The target is a tetratricopeptide repeat protein from Hahella, and the sequence here may be a single domain of it. The site is a broad surface of helices and their connecting loops, mixing aromatic, aliphatic and charged side chains. The binder is a 126-residue nanobody.

Target sequence: MNKRVTLKSVGALRRLRGIAALCALLWAAATFGVEKDVDQQKVLAYVEKLSEIKSPQQALDYWRSLEPELGGTDGRYEYWLGKIYQDLQQNEAALQAFNQSVKLDPGNRWPYLKIAELGIQQGAYEAVESLMNKLINAYPDWYLAPLTLAQSYYASGRYDDAVKAVTTSLKIELTLEGYVLLSKAALETKDYLTVVQAGVTAQESDPQLQQDPELSERIVQALIGMERRDKAAVYLDGQKSALPAETIRALQEKYGLK

Starting nanobody: EVQLVESGGGLVQPGGSLRLSCAASGRSSSINAMAWYRQAPGKGRELVAGISHSGRTKYADSVKGRFTISRDNAKNTLYLQMNSLRPEDTAVYYCVAASKIGSFDREELLNADVYWGQGTLVTVSS

Predicted complex (target, then binder):
């Protein structure tokens, strides 16, 4: 059984509850897990209807029409309310909803990720680090916790730590988002071999990244950083099948590669 | 926005085979996983099969050994090869694309950003 983590509000993210509080929440989650299974079909139908609504404001109006039934009592209602507020860029309301979701459903790991995303935007990096480390311990097979931690490290300029955290994420699940972040963080630490390895791996896995000139430029920068202008020129020549000719020429001129 | 277009549904006899396709377009670089769900008349939607970008798969017990999910990352297209079809496989089949998921259980899909296709009808009848 995976351990679950409880959180306080954003202002108190620095400290997570002790073992006794975690044990009480695991007992409560098991009890509510039975009720949650019954409720899940109803909430799924509401979420399906919500997904058909294109406007975030219309989504909010629809979702709040369910408030008499679900507001203040269903953690999934509060979680989706928070996501809608986030889409509306109302981050304070989003955070309040995510905190309420955690309070009502401490076994749902997803609001903790959203709280961390908002924490990164607010520069609360120590709190995000503490929270994500708790999630990593509780859910060791979940790549999103170390990926979110890496994003926080990257945003705070802790690039060596970002490389380590995203590498942990990639060992769990090979994702294009992870490879892109790894290449960005490794470039900042001048770990050029890692930039090339991660960037090429991502391009071999996804044709859209072969068409991403920013990733190709990052690989070129790394090859030049390794004093391998010969390989940078060969690499760019190979990109002619994926990038526009004018983009290739611009990169060749920018870096002096003929 | 991700747009999903399913094709390949139709009428087939029991024991027959069918191949479903789903083309994804739009901001597909944010998609980590794709799946097929189905909805039989009078029932809720259920997972049939899922596949991550790296090729890790999951199947519902009822289709293991008969159905094969695959993904062509170059074409950004999802496939479902359905063999040994049975009348209980009759359903509308939905293509699903998701970002930021590591599994395909219903709890994770309730929380992740998920895009649904319009569905394609598969009828297995003698």
């Amino acid at each position: 059984m995976n351990k679950r983590v409880t959180l306080k509000s954003v202002g108190a993210l620095r400290r997570l509850r002790g073992i006794a509080a975690l044990c009480a929440l695991l007992w409560a989650a098991a009890t509510f897990g039975v009720e949650k299974d019954v409720d899940q079909q109803k909430v799924l139908a509401y979420v399906e209807k919500l997904s058909e609504i294109k406007s975030p404001q219309q989504a909010l109006d629809y979702w709040r029409s369910l408030e008499p039934e679900l507001g203040g009592t269903d953690g999934r209602y509060e979680y989706w309310l928070g996501k809608i507020y986030q889409d509306l860029q109302q981050n304070e309301a989003a955070l309040q909803a995510f905190n309420q979701s955690v309070k009502l459903d401490p076994g749902n790991r997803w609001p903790y990720l959203k709280i961390a995303e908002l924490g990164i935007q607010q520069g609360a990096y120590e709190a995000v680090e503490s929270l994500m480390n708790k999630l990593i311990n509780a859910y060791p097979d979940w790549y999103l916790a170390p990926l979110t931690l890496a994003q926080s490290y990257y945003a705070s300029g802790r690039y060596d730590d970002a490389v380590k955290a995203v590498t942990t994420s990639l060992k769990i699940e090979l994702t294009l988002e992870g490879y892109v972040l790894l290449s960005k963080a490794a470039l900042e630490t001048k770990d050029y071999l890692t930039v090339v390895q991660a960037g090429v791996t991502a391009q071999e896995s996804d044709p859209q990244l072969q068409q991403d000139p920013e990733l190709s430029e990052r690989i070129v920068q790394a090859l030049i950083g390794m004093e391998r202008r010969d390989k940078a020129a060969v690499y760019l020549d190979g990109q002619k099948s994926a990038l526009p000719a004018e983009t290739i020429r611009a990169l060749q001129e920018k870096y002096g590669l003929k | 926005e991700v747009q999903l277009v399913e094709s390949g549904g139709g009428l087939v006899q029991p024991g027959g085979s069918l191949r479903l396709s789903c083309a994804a377009s739009g901001r597909s670089s944010s998609i980590n996983a794709m799946a097929w769900y189905r909805q039989a008349p009078g029932k809720g939607r259920e997972l049939v099969a899922g596949i991550s970008h790296s090729g890790r798969t999951k199947y519902a017990d009822s289709v293991k050994g008969r159905f094969t999910i695959s993904r062509d990352n170059a074409k950004n297209t999802l496939y479902l090869q359905m063999n040994s079809l049975r009348p209980e496989d009759t359903a509308v089949y939905y293509c699903v694309a998701a970002s930021k998921i590591g599994s395909f259980d219903r709890e994770e899909l309730l929380n992740a950003d998920v895009y649904w296709g319009q569905g394609t009808l598969v009828t297995v009848s003698s």

Numbering runs sequentially along each chain and follows no antibody scheme. All structures and binding effects below come from computation, with none measured. Each mutant is made from, and compared with, the working design, meaning the best sequence so far.

## N32D

If you make N32D in this binder, predicted binding to the target goes down. In CDR1, N32 forms a hydrogen bond with target Y143. Aspartate has nearly the same shape, but it is negatively charged and lacks the amide's hydrogen bond donor. Either difference could matter, but the mutant cannot be placed reliably on the target, so its contacts are unknown.

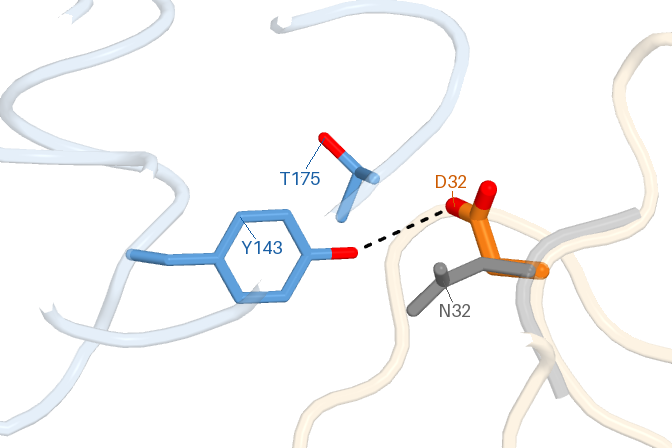
N32D beside target Y143 and T175, with the old side chain in gray, the new one in orange and target residues in blue. In every panel, a dashed line is a polar contact in that particular model; the text goes by what most predictions agree on, which may be fewer bonds.

## K100L

Introduce K100L and what you get is a predicted decline in binding. The binder's K100, in CDR3, rests against target L144. Leucine is a plausible partner for another leucine, but it replaces a flexible, charged chain with a branched, nonpolar one. The modelled complex is too uncertain to show how it fits.

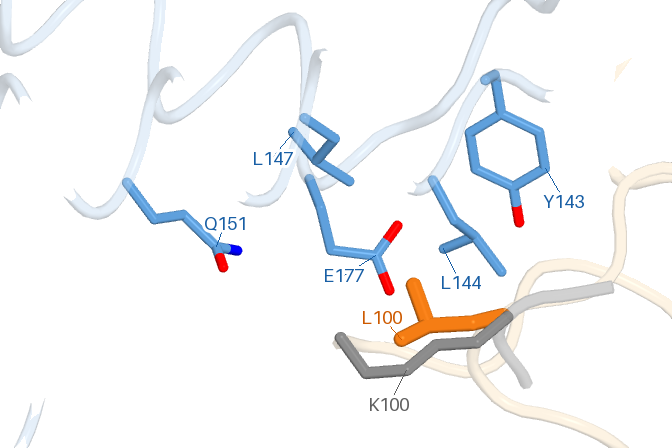
K100L among target Y143, L144, L147, Q151 and E177.

## N32Y

N32Y weakens modelled binding to the target. The small amide that bonds to target Y143 gives way to a large aromatic ring. Tyrosine can also form hydrogen bonds, but its hydroxyl sits much farther from the backbone. With no dependable structure, a size mismatch is only a guess.

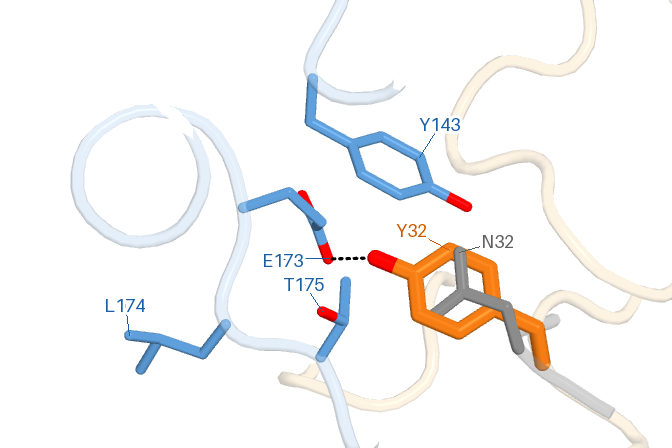
N32Y with target Y143, E173, L174 and T175.

## N32T

In the N32T variant, recognition of the target is predicted to be poorer. Threonine is small and polar, though shorter than asparagine, and its contacts are again unresolved. Together with aspartate and tyrosine, it suggests that the amide itself suits this spot beside target Y143. N32 stays.

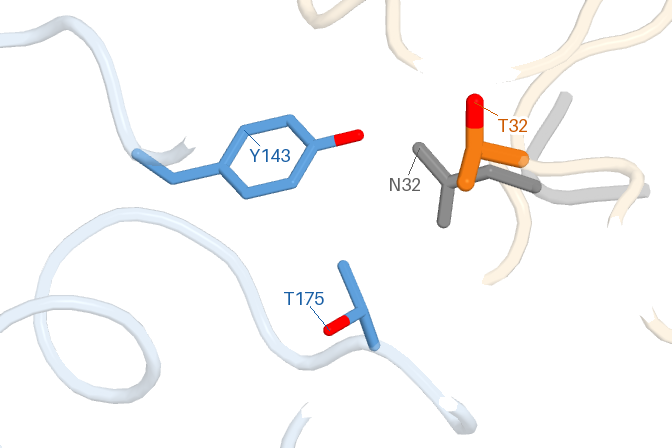
N32T next to target Y143 and T175.

## K100M

If you make K100M, computed binding goes down. Methionine is long and flexible like lysine and could in principle keep the contact with target L144, but no trustworthy arrangement emerges. As with leucine, a more hydrophobic side chain seems not to help here.

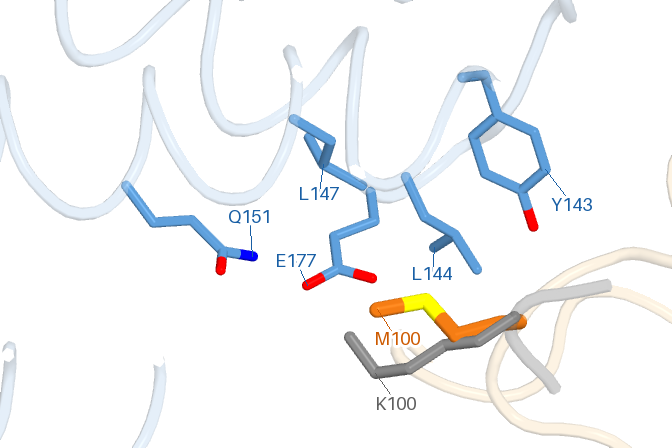
K100M near target Y143, L144, L147, Q151 and E177.

## R56H

Introduce R56H and the expected result is a decline in binding. The binder's R56, in CDR2, makes a salt bridge with target E173. Histidine is shorter and mostly neutral, so it probably cannot keep that pairing, although the mutant's placement is too doubtful to confirm this. The starting sequence remains the working design.

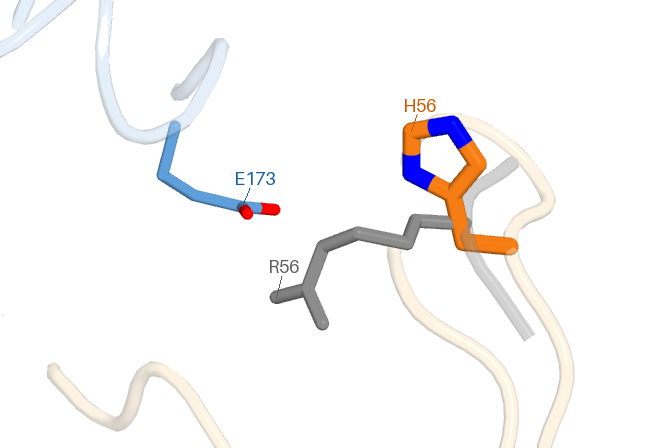
R56H and target E173.

## H53W

H53W greatly strengthens predicted binding to the target. Histidine at this CDR2 position lies against target L176 and S205. Tryptophan keeps those contacts and extends across L174, T175 and Y179, while binder L110 picks up target V43 elsewhere. The larger ring likely buries more of a fairly nonpolar patch. W53 enters the working design.

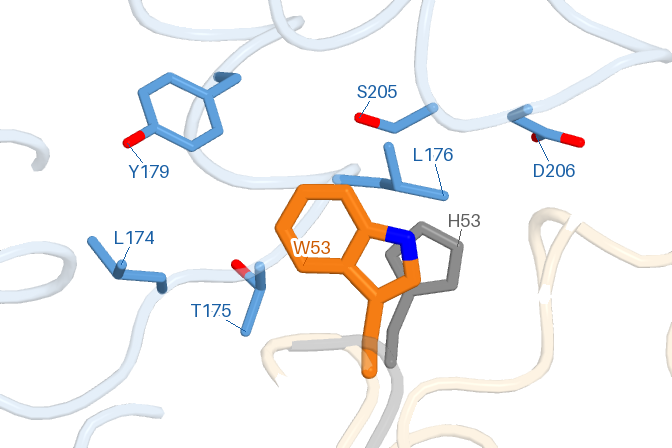
H53W with target L174, T175, L176, Y179, S205 and D206.

## W53Q

In the W53Q variant, modelled recognition of the target is far poorer. Glutamine offers a flexible, polar chain in place of the broad ring covering the patch around target L176 and Y179. Its own contacts cannot be assigned with confidence, but the result fits a need for a large aromatic surface. W53 is kept.

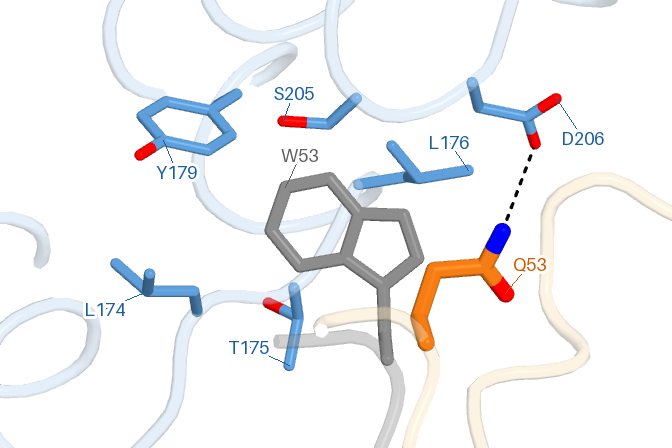
W53Q with target L174, T175, L176, Y179, S205 and D206.

## S52K

If you make S52K in this binder, predicted binding goes up. In CDR2, serine only grazes target E173, whereas lysine has the reach and charge to form a salt bridge with it.

Other contacts shift too. The backbone of binder A112 bonds to target K83, binder D113 pairs with target K114, and binder W116 meets target S51, while binder S54 loses contact with target L174. The bridge to E173 is the most direct explanation, though these shifts may contribute. The working design now carries S52K+H53W.

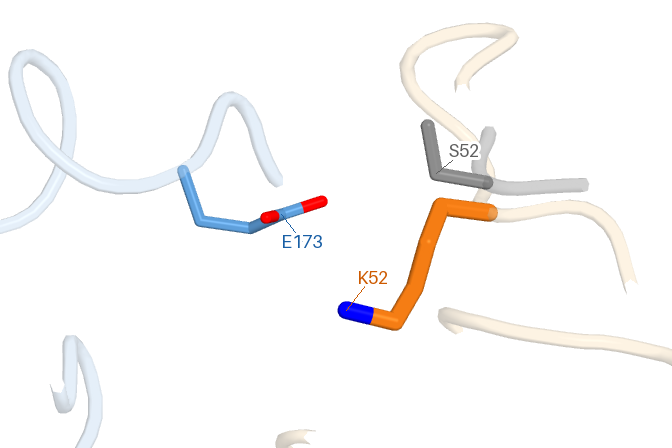
S52K and target E173.

## K100F

Introduce K100F and you get a decline in computed binding. In the current working design, K100 both touches target L144 and forms a salt bridge with target E117. Phenylalanine keeps L144 and reaches target W110, but gives up the bridge.

Binder E108 also loses its salt bridge with target R109 and its contact with target W110, and the backbone of binder G26 lets go of target Q208. A new hydrogen bond from binder N32 to target E177 apparently does not compensate. K100 stays.

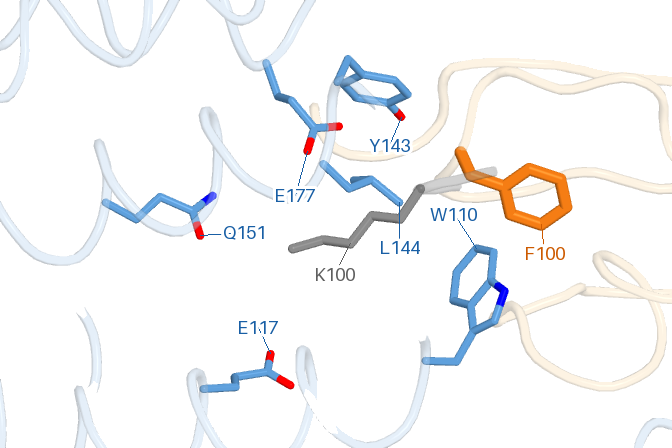
K100F among target W110, E117, Y143, L144, Q151 and E177.

## S28T

S28T leaves predicted binding about unchanged. In CDR1, S28 bonds to target Q208 through its backbone. Threonine also hydrogen bonds with Q208, and the backbone of binder I101 gains a bond to target Y143. Either small hydroxyl side chain seems acceptable, and the working design keeps serine.

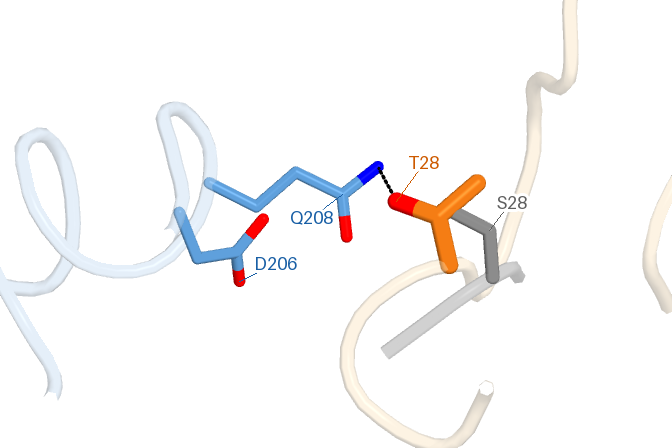
S28T beside target D206 and Q208.

## K100E

In the K100E variant, recognition of the target is expected to be poorer. Glutamate lies against target W110 and Y143 as well as L144, but lysine's salt bridge with target E117 is gone. Placing a negative charge near that acidic residue probably costs more than the added contact returns. The substitution is dropped.

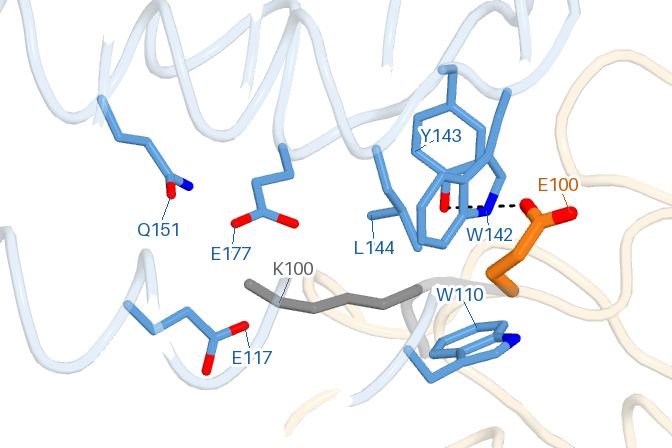
K100E among target W110, E117, W142, Y143, L144 and E177.

## G26L

If you make G26L, modelled binding more or less stays put. The backbone of G26, in CDR1, hydrogen bonds with target Q208, whereas leucine makes no lasting contact with the target. That bond therefore appears to contribute little. The working design retains glycine.

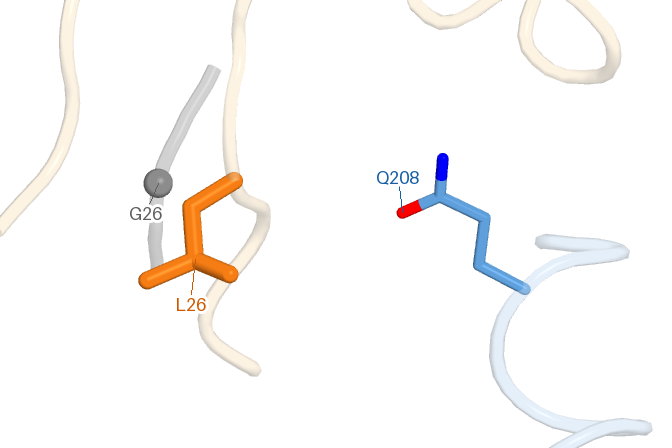
G26L and target Q208.

## L110V

Introduce L110V and there is no real shift in predicted binding. The binder's L110, in CDR3, sits against target Q40, V43 and L44, with a backbone hydrogen bond to W80. Valine touches target L44 and V47 and lacks that bond, while the backbone of binder I101 gains one to target Y143. This helical surface seems to accept either branched hydrophobic side chain. L110 is kept.

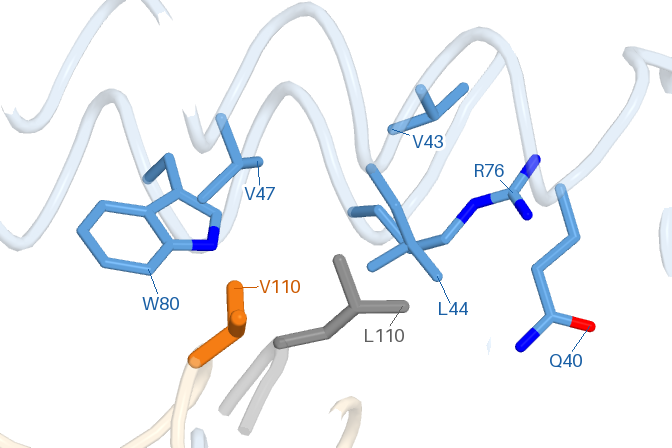
L110V with target Q40, V43, L44, V47, R76 and W80.

## K100G

K100G strengthens computed binding to the target. Removing the side chain gives up the salt bridge with target E117 and the contact with L144, but the backbone now hydrogen bonds with target W142 and Y143. Binder S29 settles against target L176 and forms a backbone-to-backbone bond with E177, and binder N32 leans on target Y143. Binder R56 loses its salt bridge with target E173.

Glycine's small size and flexibility plausibly let CDR3 sit closer to the target. On that reading, the larger side chains all hinder the approach, and lysine partly repays the cost with its positive charge, as leucine, methionine, phenylalanine and glutamate cannot. G100 joins the working design.

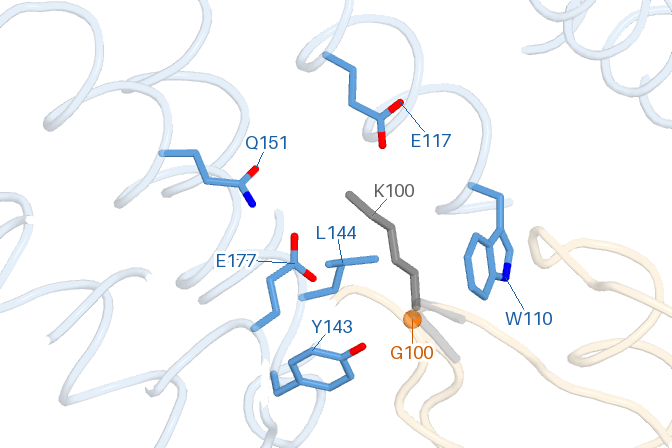
K100G among target W110, E117, Y143, L144, Q151 and E177.

## The resulting design

The best design overall is S52K+H53W+K100G. It is predicted to bind far better than the start, and its interface is modelled with confidence.

Final sequence: EVQLVESGGGLVQPGGSLRLSCAASGRSSSINAMAWYRQAPGKGRELVAGIKWSGRTKYADSVKGRFTISRDNAKNTLYLQMNSLRPEDTAVYYCVAASGIGSFDREELLNADVYWGQGTLVTVSS

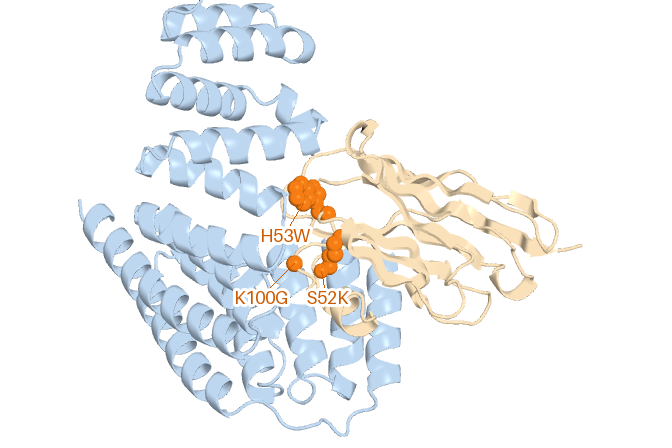
The whole final complex, with the target in pale blue, the binder in pale orange and the S52K+H53W+K100G positions as orange spheres.

## What this target wants

In CDR2, the predictions favor a large aromatic at binder position 53, covering target L174, T175, L176, Y179 and S205, and a long, positive side chain at 52 to pair with target E173. Near target Y143, they favor glycine at binder position 100 and asparagine at 32.

The rest of CDR3 carries much of the modelled interface. Binder position 110 takes leucine or valine against target L44 and its neighbors. Binder N111 and A112 lie against target W110, binder E108 pairs with target R109, and binder D113 pairs with target K83 and K114, although no substitution tests these contacts.

The predictions argue against histidine or glutamine at binder position 53, hydrophobic or acidic side chains at 100, and aspartate, threonine or tyrosine at 32. Histidine at 56 is also disfavored, at least while arginine there bridges to target E173. The substitutions tried at binder positions 26 and 28 make little predicted difference.